# Side-chain recognition in a minibinder for hydrogenase 2 maturation peptidase

The target is hydrogenase 2 maturation peptidase from Pseudomonadota.

Target sequence: MTGIPDRNPAPRILVLGLGNILLSDEGVGARLAARLARDFSFDGNVEVIDGGTSGMELLEPIAECDVLIVVDAVKTGKAPGTLVRLTGNAVPAFFMNKVSPHQVALSDVLASLRLTGEYPGEVIIHGIEPESLATGLELTHTVGARRDELLANVLEDLERLGHRPRRFTPHSSAA

Starting binder sequence: MEEQEYAEEVVRRFKAARKANRGKPFSESSPEYVELFNQLVDWYETQRREKKLKELGLSPEDQ

The predicted pose of the binder on its target:
């Protein structure tokens, strides 16, 4: 029994993976969200959504979160496979250069939520520079080789925010 | 109607429309909800552009 109440509500966190899995590296965010949901369990205040190329469907979950973590392929002028973490004023600055339809859609959703007073208190973009956006069902080797590091960077932010995800352990078939 | 009062009405109607469409897939969202969303986006972009021009010392009419 502690002498200090612990009634402070934990922040609600939305991890949102975006992108079109039919366009090679553009699917990296959606694939990472699917991997997070498949391989980890989270406390009740963390939600993981494979948002794909959704638009207005994102309004409700984003309006209801305190922290938004976006995972996406992003072009910032760096070499393919480069990982970036955008926070604070770097987030709106990134959206001024809008490079894909789903990023335009997210930018529009966030713009509307500023006017309604429902913009999240913190927005983090975990991006990776794509090598190819051609039609294809697989990540390039360049981007694919960085998936584990991208995942670790997202998990690090979740841990910083007070949420330690638990990885599913392999069962009897595991080596 | 006054510009500010109109904007406040659009926000009110948008929040009501969003609540009425809660849990619906995008294809089932009402046309009014989509229109209100687009109005908010247009409004935000207009205000952002005007603020940027003022920070640079320019007038929207001169651009």
């Amino acid at each position: 029994m502690t002498g200090i109440p612990d009634r402070n509500p934990a922040p609600r966190i939305l991890v949102l993976g975006l992108g079109n899995i039919l366009l090679s590296d553009e699917g990296v965010g959606a694939r990472l969200a699917a991997r997070l949901a498949r391989d980890f369990s989270f406390d009740g205040n963390v939600e993981v959504i494979d948002g794909g190329t959704s638009g207005m469907e994102l309004l409700e979950p984003i309006a209801e979160c305190d922290v938004l973590i976006v995972v996406d392929a992003v072009k910032t002028g760096k070499a393919p496979g480069t990982l970036v973490r955008l926070t604070g004023n770097a987030v709106p600055a990134f959206f001024m250069n809008k490079v894909s339809p789903h990023q335009v859609a997210l930018s529009d959703v966030l713009a509307s939520l500023r006017l309604t007073g429902e913009y999240p208190g913190e927005v983090i973009i975990h991006g990776i520079e794509p090598e190819s956006l051609a039609t294809g069902l697989e990540l390039t080797h360049t981007v694919g080789a960085r998936r584990d590091e991208l995942l670790a960077n997202v998990l690090e932010d979740l841990e910083r925010l007070g949420h330690r995800p638990r990885r599913f352990t392999p069962h009897s078939s595991a080596a | 109607m006054e510009e500010q009062e109109y904007a406040e009405e659009v926000v009110r109607r948008f929040k009501a429309a969003r609540k009425a469409n809660r849990g619906k897939p995008f294809s089932e969202s009402s046309p009014e909800y989509v229109e209100l969303f687009n109005q908010l986006v247009d409004w935000y972009e207009t205000q952002r552009r005007e603020k940027k021009l003022k920070e640079l010392g320019l007038s929207p009419e001169d651009q």

Every structure and every effect on binding described here comes from computation, and none has been measured in an experiment.

## The first helix and the loop

The first candidate carries K15F. In the binder's first helix, Lys15 donates a hydrogen bond to the backbone of target Thr116 and rests against Thr116 and Glu118. Predicted affinity is far lower, and the starting design remains the running best. The variant cannot be placed on the target with any certainty. A likely reason is that phenylalanine offers neither a side-chain hydrogen bond nor a positive charge to complement Glu118.

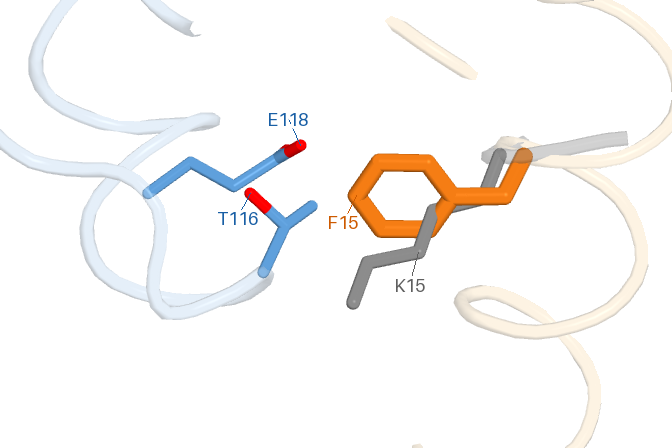
K15F is shown beside target Thr116 and Glu118, with the variant laid onto the earlier pose, the old side chain gray, the new one orange and target residues blue. The close-ups each come from a single predicted structure, whose polar contacts are dashed; the text goes by what most predictions agree on, which may be fewer bonds.

S29Y replaces a serine in the binder's loop that has no lasting contact with the target. The substitution is predicted to strengthen binding and joins the running best. Tyr29 only grazes target Glu60, while binder Val11 gains contact with target Leu115 and binder Tyr33 loses contact with target Leu59. These small shifts do not clearly explain the gain.

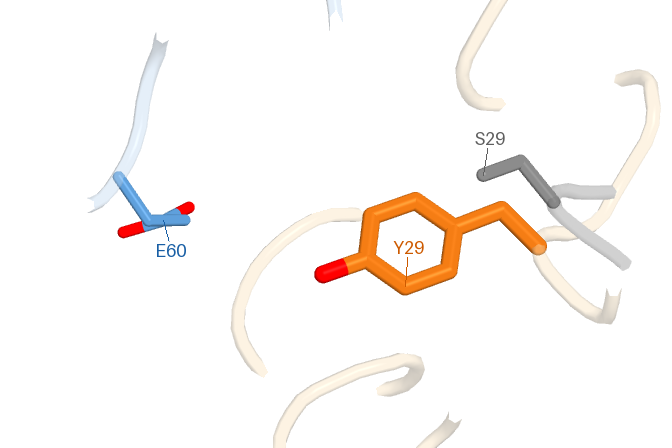
S29Y is shown with target Glu60.

## The second helix and the loop

In the binder's second helix, Trp43 lies against target Leu115. Replacing it through W43I is expected to help binding, and the substitution is carried forward. Ile43 meets the same leucine, so the difference may be one of fit, with a compact aliphatic side chain settling against Leu115 more easily than a broad indole ring.

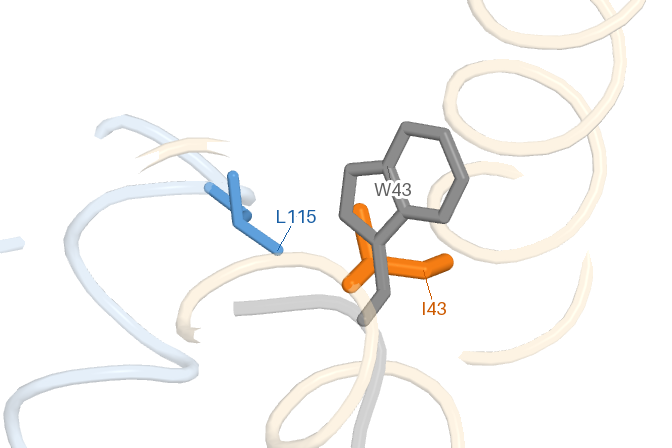
W43I is shown with target Leu115.

The next candidate combines F26P and E45Y. Binder Phe26 touches target Met56 and Glu57. Binder Glu45 has no stable partner, although in the starting design it sits near the like charge of target Asp108. Predicted affinity is higher, and both substitutions enter the running best.

Pro26 retains only the Glu57 contact, while Tyr45 forms a hydrogen bond to target Ser107 and leans on Ala111. Binder Arg18 now rests against target Glu60, with which binder Arg22 forms a salt bridge, and binder Tyr29 reaches Met56 as binder Val34 leaves it. A resettled loop, the new tyrosine contacts or the removal of an acid near Asp108 could each contribute, so neither substitution can take the credit alone.

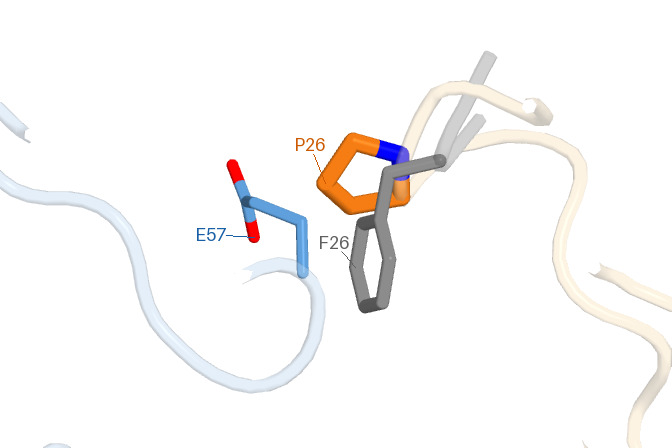
F26P is shown with target Glu57, with the old binder laid onto the new pose.

## Positions in and around the Met56 and Val109 patch

E3K reverses the charge of Glu3, which lies near the binder's amino terminus and does not engage the target. Predicted affinity is essentially unchanged, and the running best keeps glutamate. Lys3 finds no partner either, probably because it is too distant for its charge to matter.

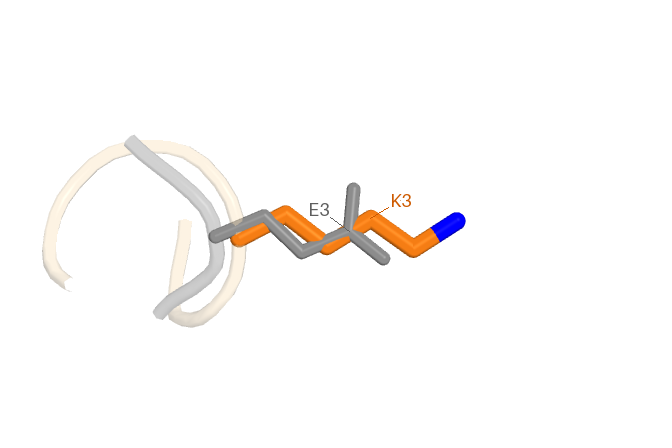
E3K is shown with no target residue near enough to draw.

Y29K and F37Y come together. Binder Tyr29 lies against target Met56, and binder Phe37 nestles among target Met56, Leu59, Asp108, Val109 and Ser112. The pair is predicted to weaken binding and is dropped. Lys29 makes no lasting contact, whereas Tyr37 keeps the phenylalanine's neighbors and adds a hydrogen bond to the backbone of Val109. Lost packing against Met56 is the more plausible cause, though this candidate alone cannot separate the two changes.

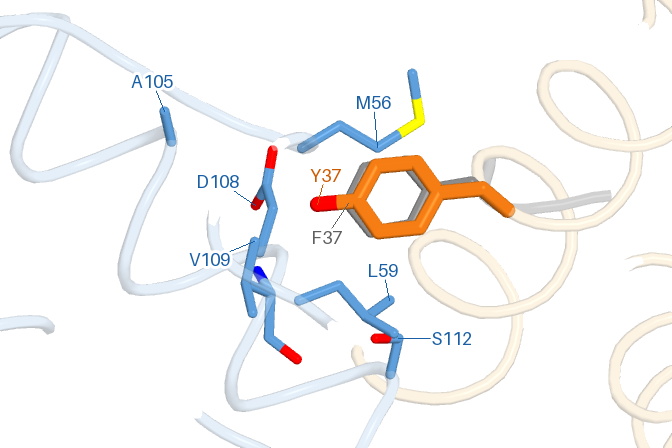
F37Y is shown among target Met56, Leu59, Ala105, Asp108, Val109 and Ser112.

E35D shortens Glu35, an acidic residue of the binder's second helix with no regular target partner. The effect on predicted binding is negligible, and the substitution is not kept. Asp35 preserves the charge and likewise stays clear of the target.

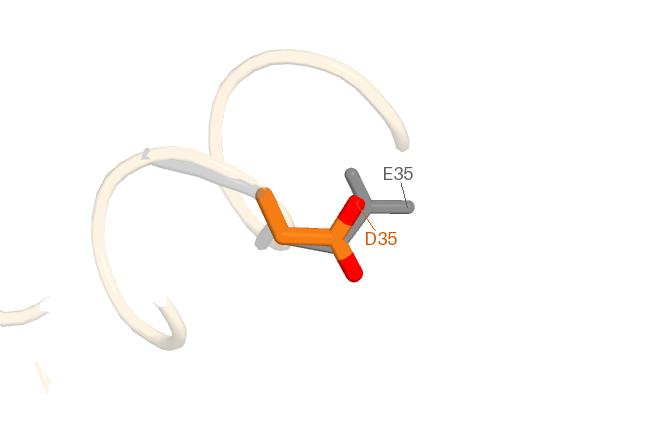
E35D is shown without target residues, as none lies close by.

F37Y now appears alone, at the binder ring surrounded by target Met56, Leu59, Asp108, Val109 and Ser112. Predicted affinity stays level, so Phe37 remains. Tyr37 again bonds to the Val109 backbone, and binder Arg22 gains a salt bridge to target Glu64. The new hydrogen bond may only repay the cost of taking a hydroxyl out of water. This result points to Y29K as the damaging member of the earlier pair.

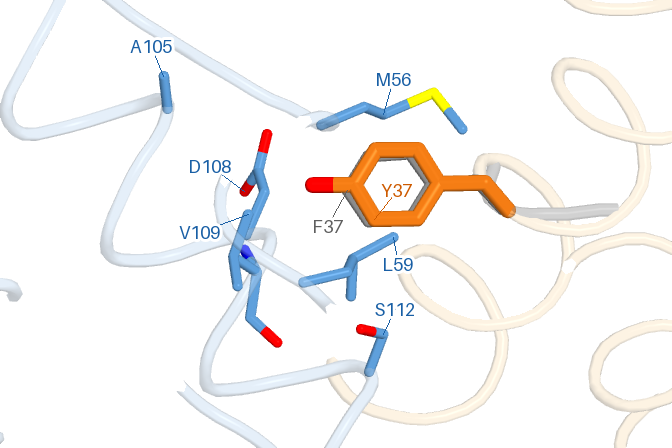
The single substitution F37Y is shown with target Met56, Leu59, Ala105, Asp108, Val109 and Ser112.

## The loop beside Glu57 and Glu60

R22Y replaces the loop arginine that forms a salt bridge with target Glu60. It is expected neither to help nor to hurt binding, and Arg22 stays. Tyr22 lies against the same glutamate, which suggests that this ion pair contributes little or that ring contact can stand in for it.

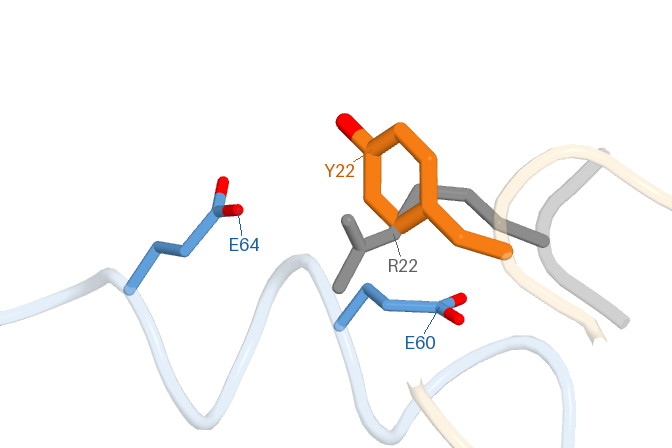
R22Y is shown with target Glu60 and Glu64.

Another candidate pairs P26K with F37Y. Binder Pro26 touches target Glu57, and binder Phe37 occupies the patch around target Met56 and Val109. Predicted binding is about the same, and neither substitution is retained. Lys26 contacts Glu57 without forming a salt bridge, Tyr37 repeats its backbone hydrogen bond, and binder Val34 returns to Met56. Since F37Y alone is neutral, proline's rigidity seems unnecessary at position 26.

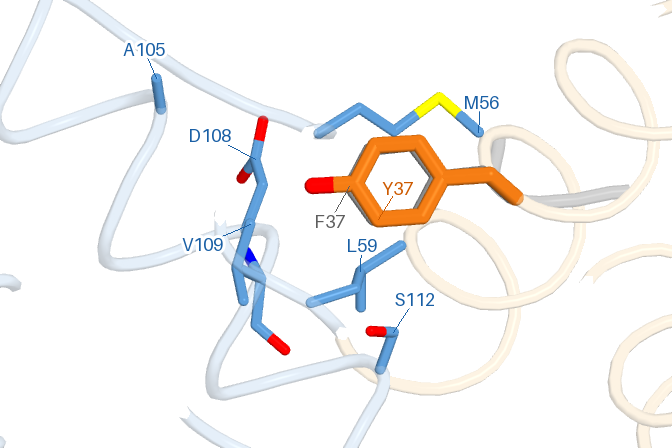
F37Y, here paired with P26K, is shown with target Met56, Leu59, Ala105, Asp108, Val109 and Ser112.

## The Leu115 and Thr116 surface and outlying positions

F14Y and Y29I alter two aromatic residues of the binder. Phe14 spans target Leu59 and Thr116, while Tyr29 rests on target Met56. Together they are predicted to diminish binding sharply, and the running best stands.

Tyr14 keeps Thr116 but loses Leu59, and Ile29 scarcely reaches Met56. Binder Val11 also parts from target Leu115 and Thr116, and binder Lys15 loses its hydrogen bond to the Thr116 backbone. The added hydroxyl may sit poorly beside Leu59 and displace the first helix, but the loss of the ring at position 29 may share the blame.

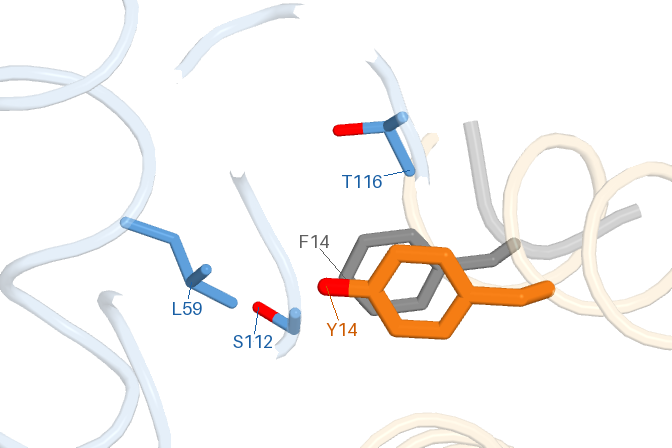
F14Y is shown with target Leu59, Ser112 and Thr116.

L40V trims a leucine of the binder's second helix that contacts target Ser112 and Leu115. Predicted affinity hardly moves, and Leu40 is retained. Val40 reaches both partners, which probably accounts for the tolerance, although binder Arg18 slips off target Glu60 and binder Tyr44 off Leu115.

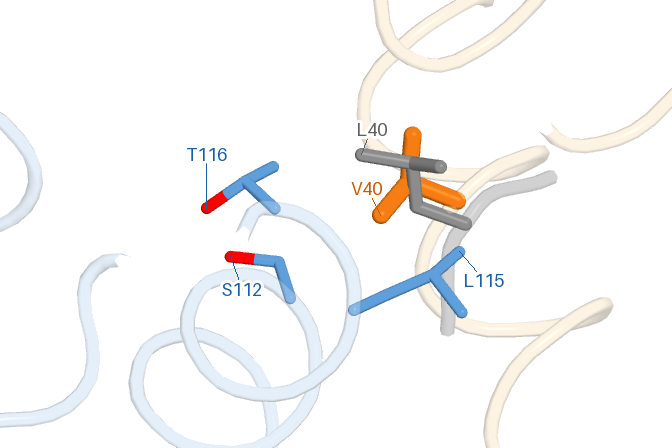
L40V is shown with target Ser112, Leu115 and Thr116.

P25D changes a proline in the binder's loop that has no persistent target contact. No appreciable change in binding is predicted, and the candidate is set aside. Asp25 also stays off the target, so the added charge and backbone freedom appear harmless here.

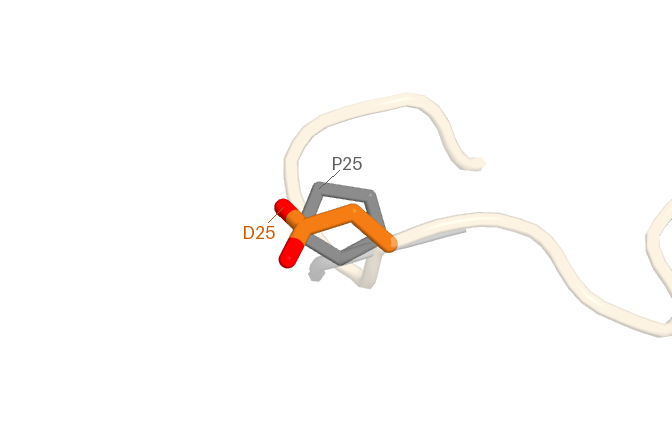
P25D is shown with no target residue within drawing range.

Y29F removes the hydroxyl from the binder ring that lies on target Met56. Predicted affinity is comparable, and the running best keeps Tyr29. Phe29 preserves the Met56 contact. Alongside the poorer candidates carrying serine, lysine or isoleucine here, this suggests that the ring is the useful feature, although the latter two come with a second substitution.

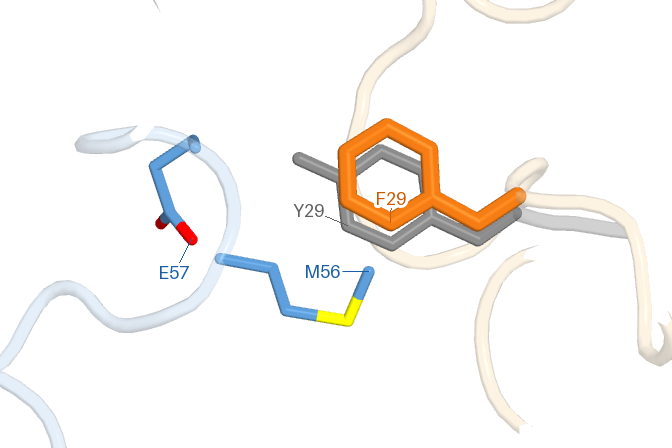
Y29F is shown with target Met56 and Glu57.

In the binder's second helix, Arg48 just brushes target Met96. R48M leaves predicted binding much as it is and is not carried forward. Met48 makes no stable contact, so the arginine's glancing touch probably counts for little.

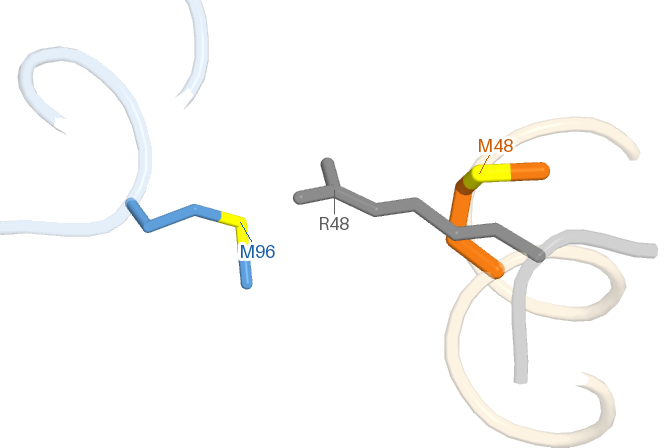
R48M is shown with target Met96.

V11Y enlarges a valine of the binder's first helix that sits against target Leu115 and Thr116. The substitution is expected to hurt binding, so Val11 stays. Tyr11 touches only Thr116, and binder Lys15 loses both its packing and its hydrogen bond with that threonine. The ring is probably too bulky to let this stretch of helix approach closely.

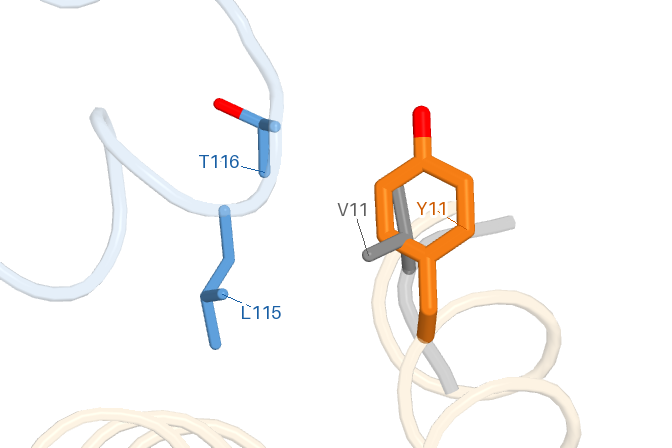
V11Y is shown with target Leu115 and Thr116.

## The acidic edges

R22K exchanges one basic residue for another where the binder's loop forms a salt bridge to target Glu60. Predicted affinity holds steady, and the running best is unchanged. Lys22 makes only marginal contact with target Glu60 and Glu64. As with R22Y, the bridge appears dispensable.

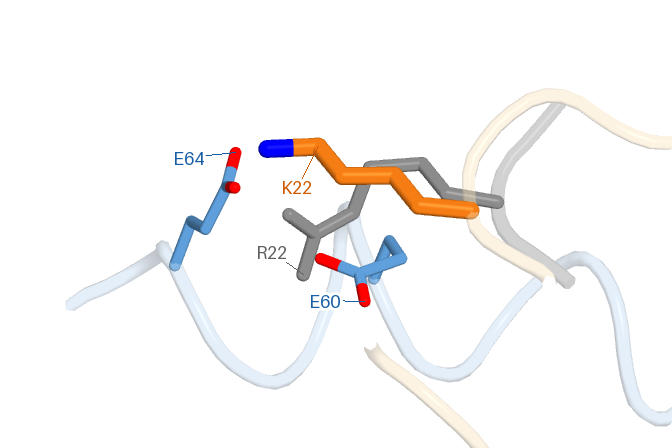
R22K is shown with target Glu60 and Glu64.

Y45R replaces the binder tyrosine that bonds to target Ser107 and leans on Ala111. The candidate is predicted to bind about equally well, and Tyr45 remains. Arg45 trades those contacts for a salt bridge with target Asp108. The two residues may offer interactions of similar worth, and both avoid placing a negative charge near that aspartate.

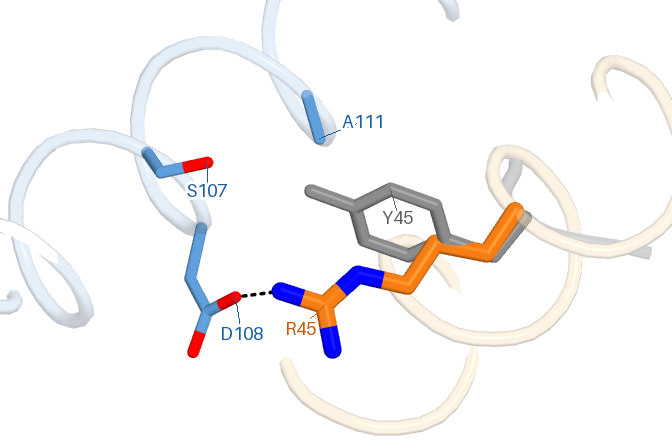
Y45R is shown with target Ser107, Asp108 and Ala111.

R18M removes the charge of binder Arg18, which lies against target Glu60 and forms a salt bridge with Glu118. Predicted affinity is again similar, and the substitution is not adopted. Met18 only skims target Leu59 and Glu118, but the backbone of binder Gly23 gains a hydrogen bond to Glu60, and binder Tyr33 regains Leu59. These contacts may offset the lost bridge, or the bridge may add little in the first place.

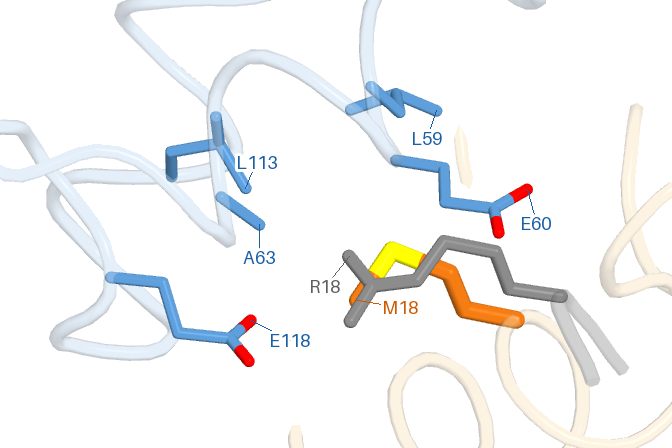
R18M is shown with target Leu59, Glu60, Ala63, Leu113 and Glu118.

## The whole interface

The best design overall carries F26P, S29Y, W43I and E45Y, and its predicted affinity is far higher than that of the starting binder. Its interface is modelled with confidence.

Final binder sequence: MEEQEYAEEVVRRFKAARKANRGKPPSEYSPEYVELFNQLVDIYYTQRREKKLKELGLSPEDQ

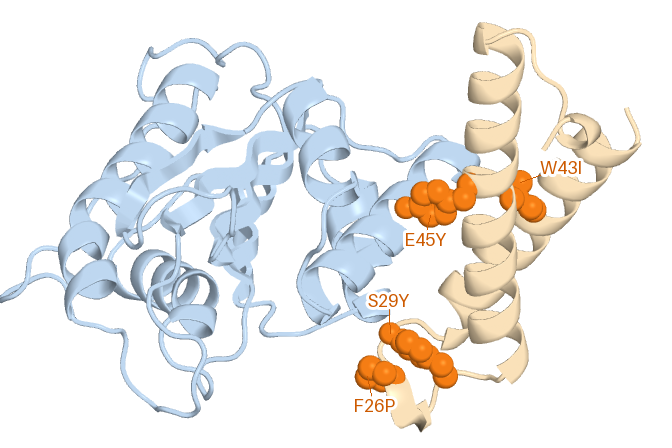
The final complex is shown with the target pale blue, the binder pale orange and the side chains that differ from the start as orange spheres.

The predictions favor a first helix that fits closely against target Thr116. That means a small nonpolar residue at binder position 11, phenylalanine at 14 reaching target Leu59, and lysine at 15 bonding to the Thr116 backbone. Aromatic replacements at 11 and 15 lower predicted affinity, and tyrosine at 14 is suspect, though it is never tested alone.

On the binder's second helix, the predictions favor phenylalanine or tyrosine at 37, in the patch between target Met56 and Val109. Target Leu115 is well served by aliphatic side chains: leucine or valine at 40, and isoleucine in preference to tryptophan at 43. Position 45 accepts tyrosine or arginine, while an acid so near target Asp108 is probably best avoided.

In the binder's loop, the clearest predicted preference is for an aromatic ring at 29, lying against target Met56, while position 26 appears to accept proline or lysine. The salt bridges from binder Arg18 and Arg22 can each be given up separately at little predicted cost, and the substitutions tried at 3, 25, 35 and 48 are neutral. Overall, the modelled target rewards well-fitted packing and the preserved hydrogen bond to Thr116 more than additional polar contacts.